# Exploring a minibinder's interface with a Bacillus monooxygenase

The starting design is a helical minibinder of 78 residues that lies against strands, loops and a helix of its target, an antibiotic biosynthesis monooxygenase from Bacillus. All structures and binding effects described here come from computation, not from measurement.

Target sequence: MFIVTNTLYIKIDCENEVLQALKQYYPSPNTLGFINIEVSYTKRVRDTTEFFIRTLWKTQEDYREWLTYQKESTTITWQQQIQPYIISSKSNAVQLH

Starting design: NEEDWESLSFREQVEFQLRSYYRSLERAKEAEEGGELLYEFNRYYLEEFLRSGIEIAKEKDPEVYEILKEKLAILEAQ

Predicted structure:
């Protein structure tokens, strides 16, 4: 299994906008090789919210195919949709053994 | 990692995904802040999973089909 983790630092009070973008642009349960998603967030001091987004995939290739499909099939990606709300972000991916 | 997912039966895969989605709903209920938004988000994914799983299970596993239909009915009643 393959795990993709995104940590987003967003502007305060933009949580709903980020969640709506995820609902619209992130993988649906029908996406090939997609297993699940976990989303949480914590308000930080000084006007930021930390989002933690974890997706679980059957294989790394399934994740890569979805990235390609999204780029080819949509006018904008989920990252582009949330860009106005983002202060910074980081991404990490782990192959489970 | 080799075949953990592929070694699971269809029923076992569905049970894993159900546990994951329902755990996410419970965590949203326990959140100190923003729990309503997280609950609605996780409910959306669970509902989409149930609807999709029902269509797949209809032809693969009648028992899983009935389980998913029951869970969807309970969810819609909330």
């Amino acid at each position: 299994m393959f795990i993709v983790t995104n940590t987003l630092y967003i502007k305060i009070d933009c949580e709903n906008e980020v969640l709506q973008a995820l609902k619209q642009y992130y993988p649906s349960p029908n996406t090939l090789g997609f297993i699940n998603i976990e989303v949480s967030y914590t308000k930080r001091v000084r006007d930021t919210t930390e989002f933690f987004i974890r997706t679980l995939w059957k294989t790394q290739e399934d994740y890569r195919e979805w990235l390609t499909y999204q780029k080819e099939s949509t006018t904008i990606t989920w990252q582009q949709q949330i860009q106005p709300y983002i202060i910074s972000s980081k991404s990490n991916a782990v192959q489970l053994h | 990692n080799e075949e953990d997912w592929e070694s699971l039966s269809f029923r076992e895969q569905v049970e894993f995904q159900l546990r994951s989605y329902y755990r996410s709903l419970e965590r949203a209920k326990e959140a100190e802040e923003g729990g309503e938004l997280l609950y609605e988000f996780n409910r959306y994914y669970l509902e989409e999973f149930l609807r999709s799983g029902i269509e797949i299970a209809k032809e693969k596993d009648p028992e899983v089909y009935e389980i998913l239909k029951e869970k969807l009915a309970i969810l819609e009643a909330q």

The binder's second helix faces a target strand, where binder Q17, S20 and R27 make polar contacts with target I35, N36 and E38, respectively. On the third helix, F41 sits in a largely hydrophobic patch, while Y45, E48 and F49 gather around target P29. From the first helix, W5 rests against target M1, I35 and K58.

Each step modifies the best design so far, called the parent.

## Step 1: Q17R and S52Y

Binder Q17, on helix 2, hydrogen-bonds to the backbone of target I35, and S52, on helix 3, to target N30. The predicted binding outlook for the pair is positive, and both substitutions are carried forward.

R17 hydrogen-bonds to the backbone of target P29, F34 and I35, while Y52 lies against target P29 and N30. Arginine's reach and multiple hydrogen-bond donors plausibly suit exposed backbone carbonyls, and aromatic rings pack well against proline. Either substitution could account for the gain.

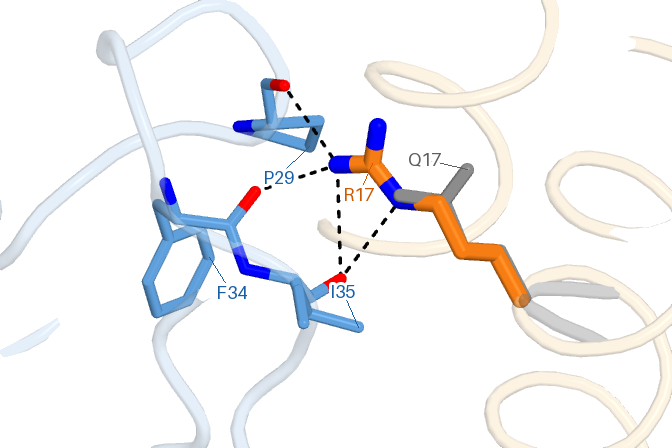
Q17R beside target P29, F34 and I35, with the old side chain gray, the new one orange and target residues blue. Dashes in these pictures mark polar contacts in a single prediction; the text goes by what most predictions agree on, which may be fewer bonds.

## Step 2: K60R

Binder K60, on helix 3, has no lasting contact with the target. As far as binding goes, K60R is predicted to be neutral, and the parent stands.

Arginine does not engage the target either, so this swap of positive side chains probably leaves the interface undisturbed.

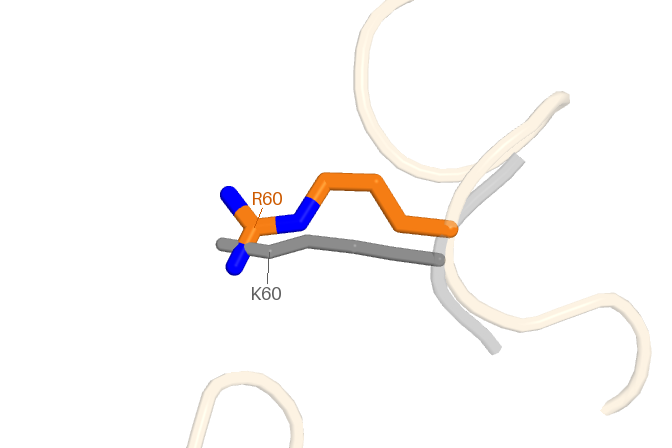
K60R, with no target residue near enough to draw.

## Step 3: R17Q and S24A

On helix 2, binder R17 bonds to the backbone of target P29, F34 and I35, while S24 only grazes target I37 and E38. The modelled consequence of replacing both is weakened binding, so neither substitution is kept.

Of those backbone partners, Q17 retains only I35, and A24 makes no stable contact. Binder Y21 also loses a hydrogen bond to target I35. Losing arginine's network is the likelier cause, though S24A may contribute.

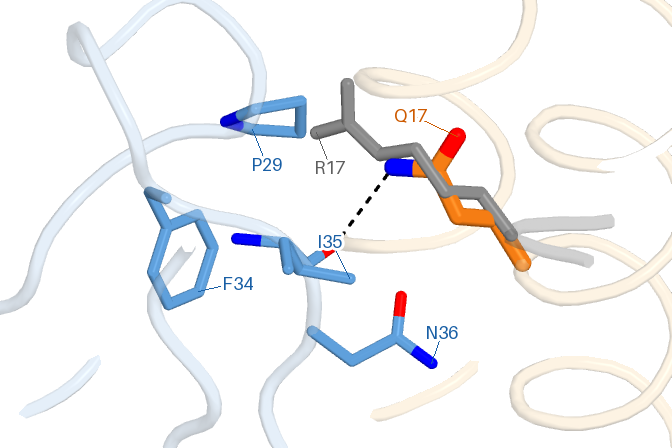
R17Q beside target P29, F34, I35 and N36.

## Step 4: N42Q

Binder N42 sits on helix 3 without steadily touching the target. With N42Q, the binder is expected to bind more tightly, and this becomes the parent.

Q42 hydrogen-bonds to the backbone of target I37 and V39. Glutamine carries the same amide as asparagine on a chain one methylene longer, which apparently lets it reach the strand.

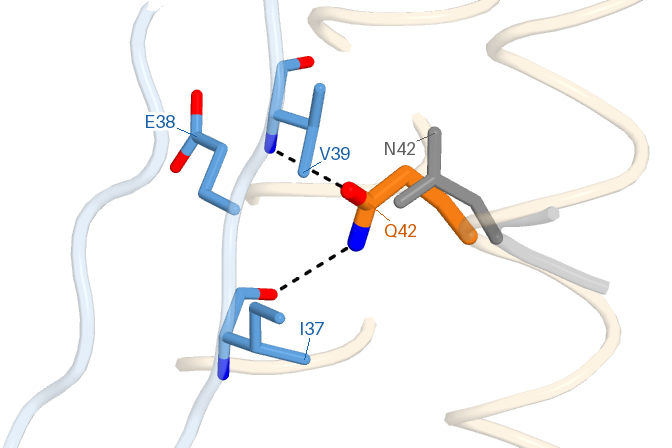
N42Q beside target I37, E38 and V39.

## Step 5: Y44F

Binder Y44, on helix 3, leans against target K23. The computed binding outlook for Y44F is neutral, leaving the parent unchanged.

Phenylalanine keeps that contact, suggesting that the hydroxyl is dispensable. A salt bridge between binder E40 and target K23 disappears at no evident cost.

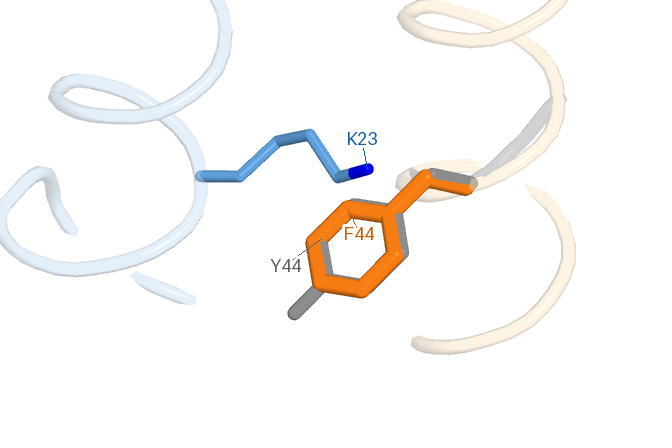
Y44F next to target K23.

## Step 6: F41I

Binder F41, on helix 3, nestles among target L19, L22, K23, I37 and V39. For binding the target, F41I is predicted to be detrimental, and it is dropped.

I41 still touches target L19, K23 and V39 but misses L22 and I37. Hydrophobicity alone seems insufficient, since the smaller, branched side chain covers less of the patch.

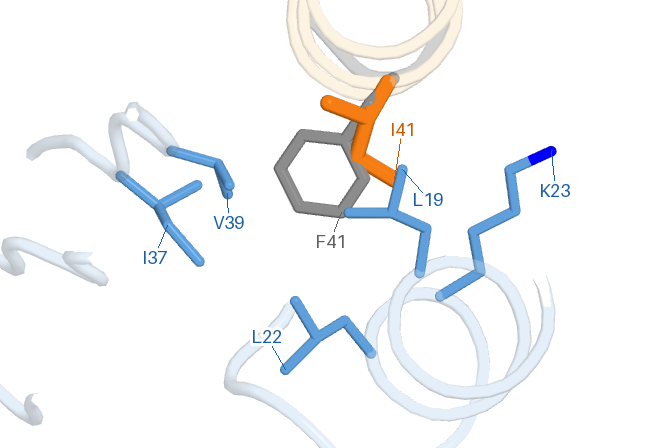
F41I among target L19, L22, K23, I37 and V39.

## Step 7: S20G and Y44F

Binder S20, on helix 2, touches and hydrogen-bonds to target N36, and Y44 rests on target K23. The predicted consequence of the pair is strengthened binding, and both enter the parent.

G20 only brushes target N36, but the backbone of binder R17 now hydrogen-bonds to that residue. F44 stays on target K23. Because Y44F alone is neutral in the same parent, S20G probably supplies the gain. Glycine usually destabilizes helices, yet removing a side chain here may let the helix settle closer to the strand.

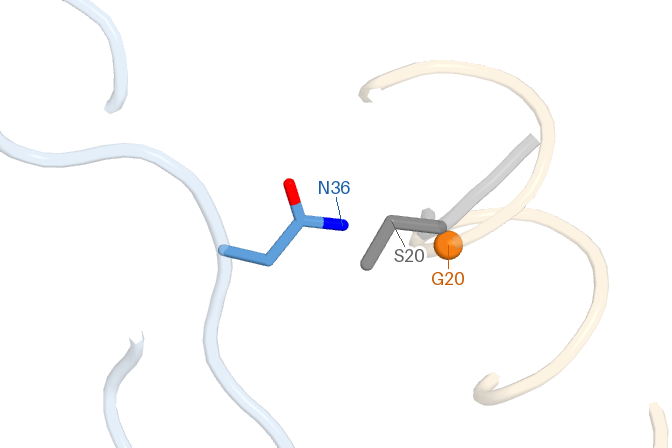
S20G next to target N36.

## Step 8: E6S and F41R

Binder E6, on helix 1, forms a salt bridge with target K58, and F41 fills the hydrophobic patch. With these substitutions, the binder is expected to bind far less tightly, and the parent is retained.

The variant cannot be placed reliably on the target, so its contacts are unknown. Putting a charge among nonpolar residues is a likely cause, but removing the glutamate could matter too.

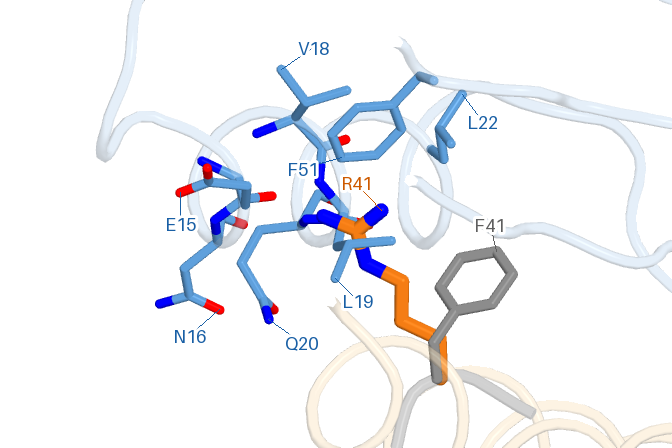
F41R, overlaid on the parent's pose, near target residues including N16, L19 and L22.

## Step 9: R27N

Binder R27, on helix 2, lies against target E38 and forms a salt bridge with it. The predicted binding outlook for R27N is neutral, so arginine stays.

N27 hydrogen-bonds to the same glutamate. An uncharged polar partner appears to serve about as well as a charged one.

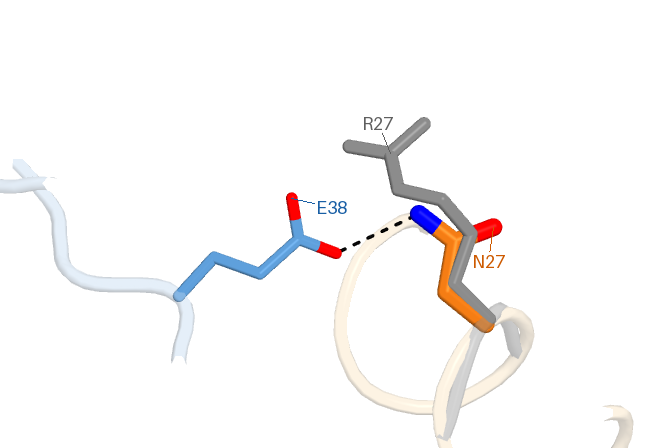
R27N next to target E38.

## Step 10: F41Y

This substitution adds a hydroxyl to binder F41, whose ring contacts target L19, L22, K23, I37 and V39. Where binding is concerned, the change is computed to be detrimental, and it is discarded.

The tyrosine loses target I37 while keeping the other contacts. Its hydroxyl may shift the ring or be costly to bury without a hydrogen-bond partner.

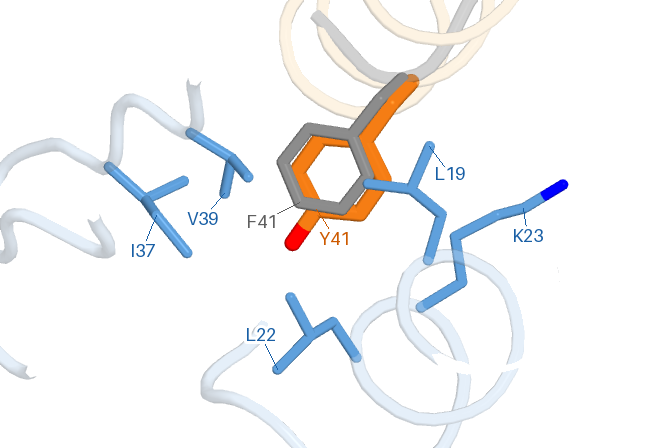
F41Y among target L19, L22, K23, I37 and V39.

## Step 11: Y52Q

Binder Y52, on helix 3, covers target loop residues P29 and N30. The expected consequence of Y52Q is preserved binding, and the parent keeps its tyrosine.

Q52 touches the same residues and adds a hydrogen bond to the backbone of target N30. An aromatic ring therefore seems optional if the side chain reaches this loop.

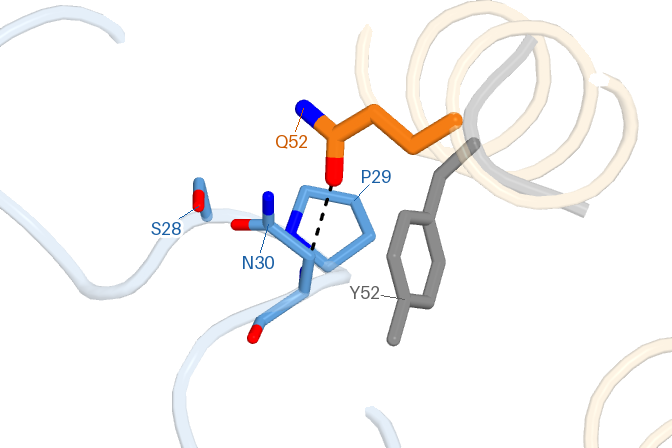
Y52Q beside target S28, P29 and N30.

## Step 12: F44D

Binder F44, on helix 3, lies against target K23. With F44D, the binder is expected to bind about as tightly, and the parent is unchanged.

D44 keeps the contact and adds a salt bridge to the lysine. That brings no clear advantage, perhaps because water competes for the charges or because aspartate is a poor helix former.

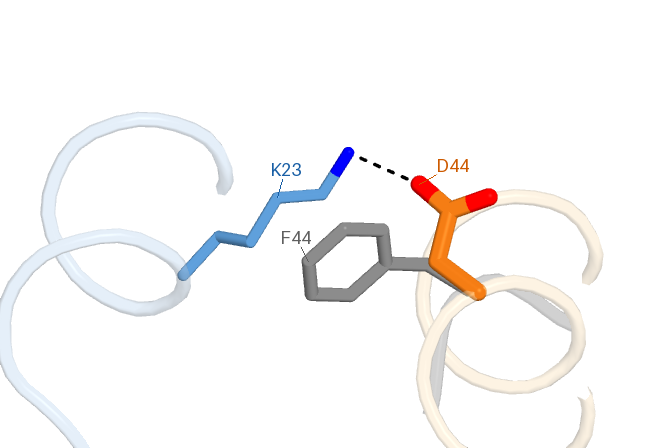
F44D next to target K23.

## Step 13: R27Y

Tyrosine replaces binder R27, the helix 2 salt-bridge partner of target E38. The modelled binding outlook is negative, so R27 remains.

Y27 merely skims target S40, and binder S24 loses its contacts with target E38. Binder R23 gains a salt bridge to that glutamate, apparently without compensating. Together with R27N, this suggests that position 27 needs to engage target E38, which the bulky ring does not do.

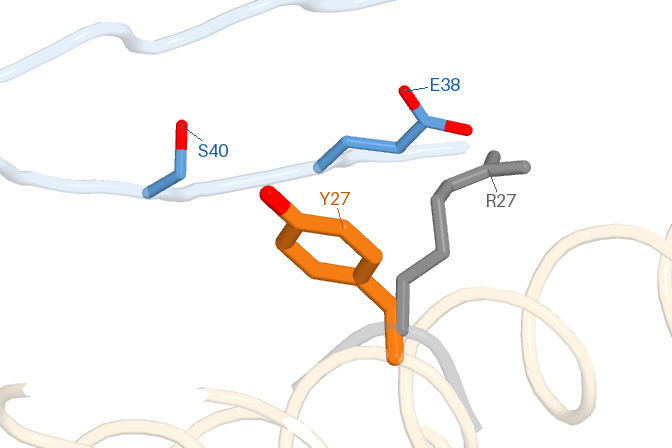
R27Y beside target E38 and S40.

## Step 14: R17V and S24Q

On helix 2, binder R17 bonds to target P29, F34, I35 and N36, and S24 now hydrogen-bonds to target E38. As far as binding goes, the pair is predicted to be severely detrimental, and it is not adopted.

V17 scarcely reaches target I35 and N36, while Q24 touches target E38 without the hydrogen bond. Valine's short, nonpolar side chain cannot replace arginine's donors, which probably explains much of the loss, although the substitutions are not tested separately.

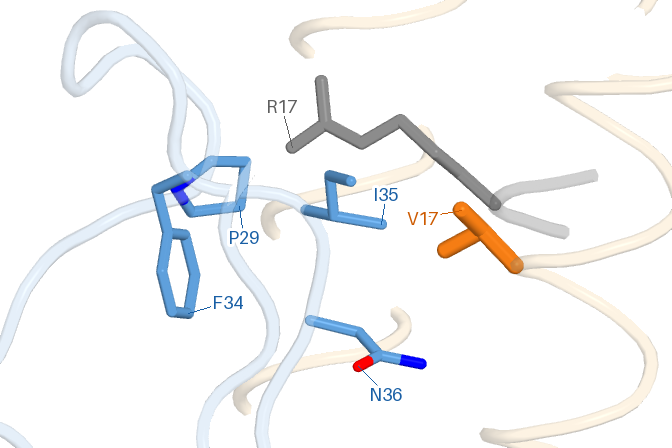
R17V beside target P29, F34, I35 and N36.

## Step 15: Q42Y and F44M

On helix 3, binder Q42 bonds to the backbone of target I37 and V39, and F44 touches target K23. The computed consequence of changing both is greatly weakened binding, so the parent stands.

Y42 lies against target E38 and still bonds to V39, but no longer to I37. M44 stays on target K23, while binder R17 loses its bond to target F34. Since position 44 tolerates other changes, suspicion falls on Q42Y, whose ring is an unlikely stand-in for an amide that can both donate and accept along a strand.

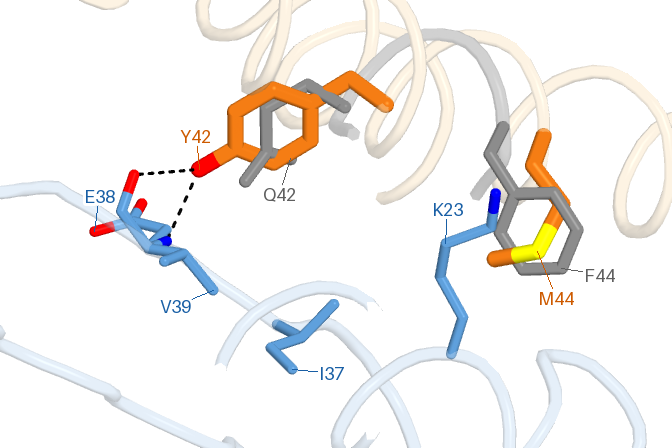
Q42Y and F44M with target K23, I37, E38 and V39.

## Step 16: R17I and E48N

Binder R17 ties helix 2 to target P29, F34, I35 and N36, while E48, on helix 3, rests on target P29. With these substitutions, the binder is expected to bind much less tightly, and neither is kept.

I17 touches target I35 but makes no hydrogen bonds to the target, and binder Y21 loses its bond to that residue. N48 still contacts target P29. This points toward the loss of arginine, without excluding a cost from E48N.

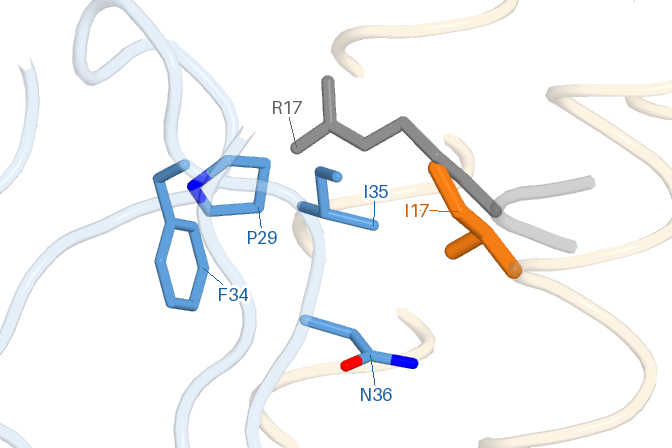
R17I beside target P29, F34, I35 and N36.

## The design with Q17R, S20G, N42Q, Y44F and S52Y

The best design overall is the parent formed in step 7, which is predicted to bind far better than the start.

Final sequence: NEEDWESLSFREQVEFRLRGYYRSLERAKEAEEGGELLYEFQRFYLEEFLRYGIEIAKEKDPEVYEILKEKLAILEAQ

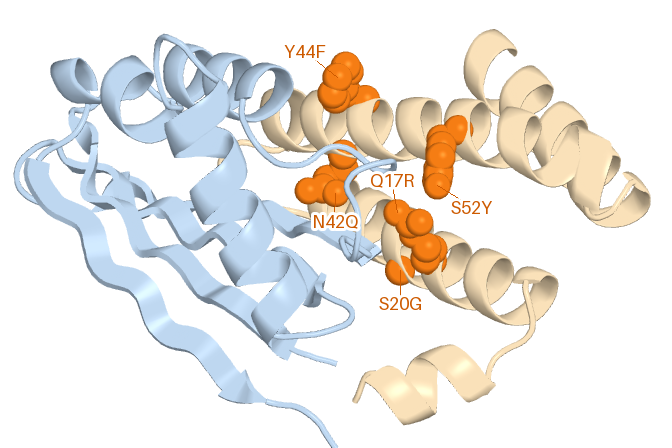
The final complex, with the target pale blue, the binder pale orange and side chains that differ from the start as orange spheres.

## What this target wants from a binder

The predictions favor a close-fitting hydrophobic anchor combined with hydrogen bonds to the target's backbone. The anchor is phenylalanine at binder position 41, against target L19, L22, I37 and V39. Glutamine at 42 reaches the backbone of target I37 and V39, and arginine at 17 that of P29, F34 and I35, though the evidence for arginine comes entirely from paired substitutions. Glycine appears preferable to serine at 20, opposite target N36.

Elsewhere the predictions allow more freedom. Binder position 27 accepts arginine or asparagine as a partner for target E38, position 52 accepts tyrosine or glutamine, and position 44 accepts tyrosine, phenylalanine or aspartate. Binder W5, F16, L38 and Y45 also pack into the interface, but their preferences are untested.

The predictions argue against isoleucine, tyrosine and probably a charge at 41, shorter side chains at 17, and tyrosine at 27 and probably 42. They offer no clear reward for adding a salt bridge at 44, and they favor side chains whose length and shape fit the surface opposite them.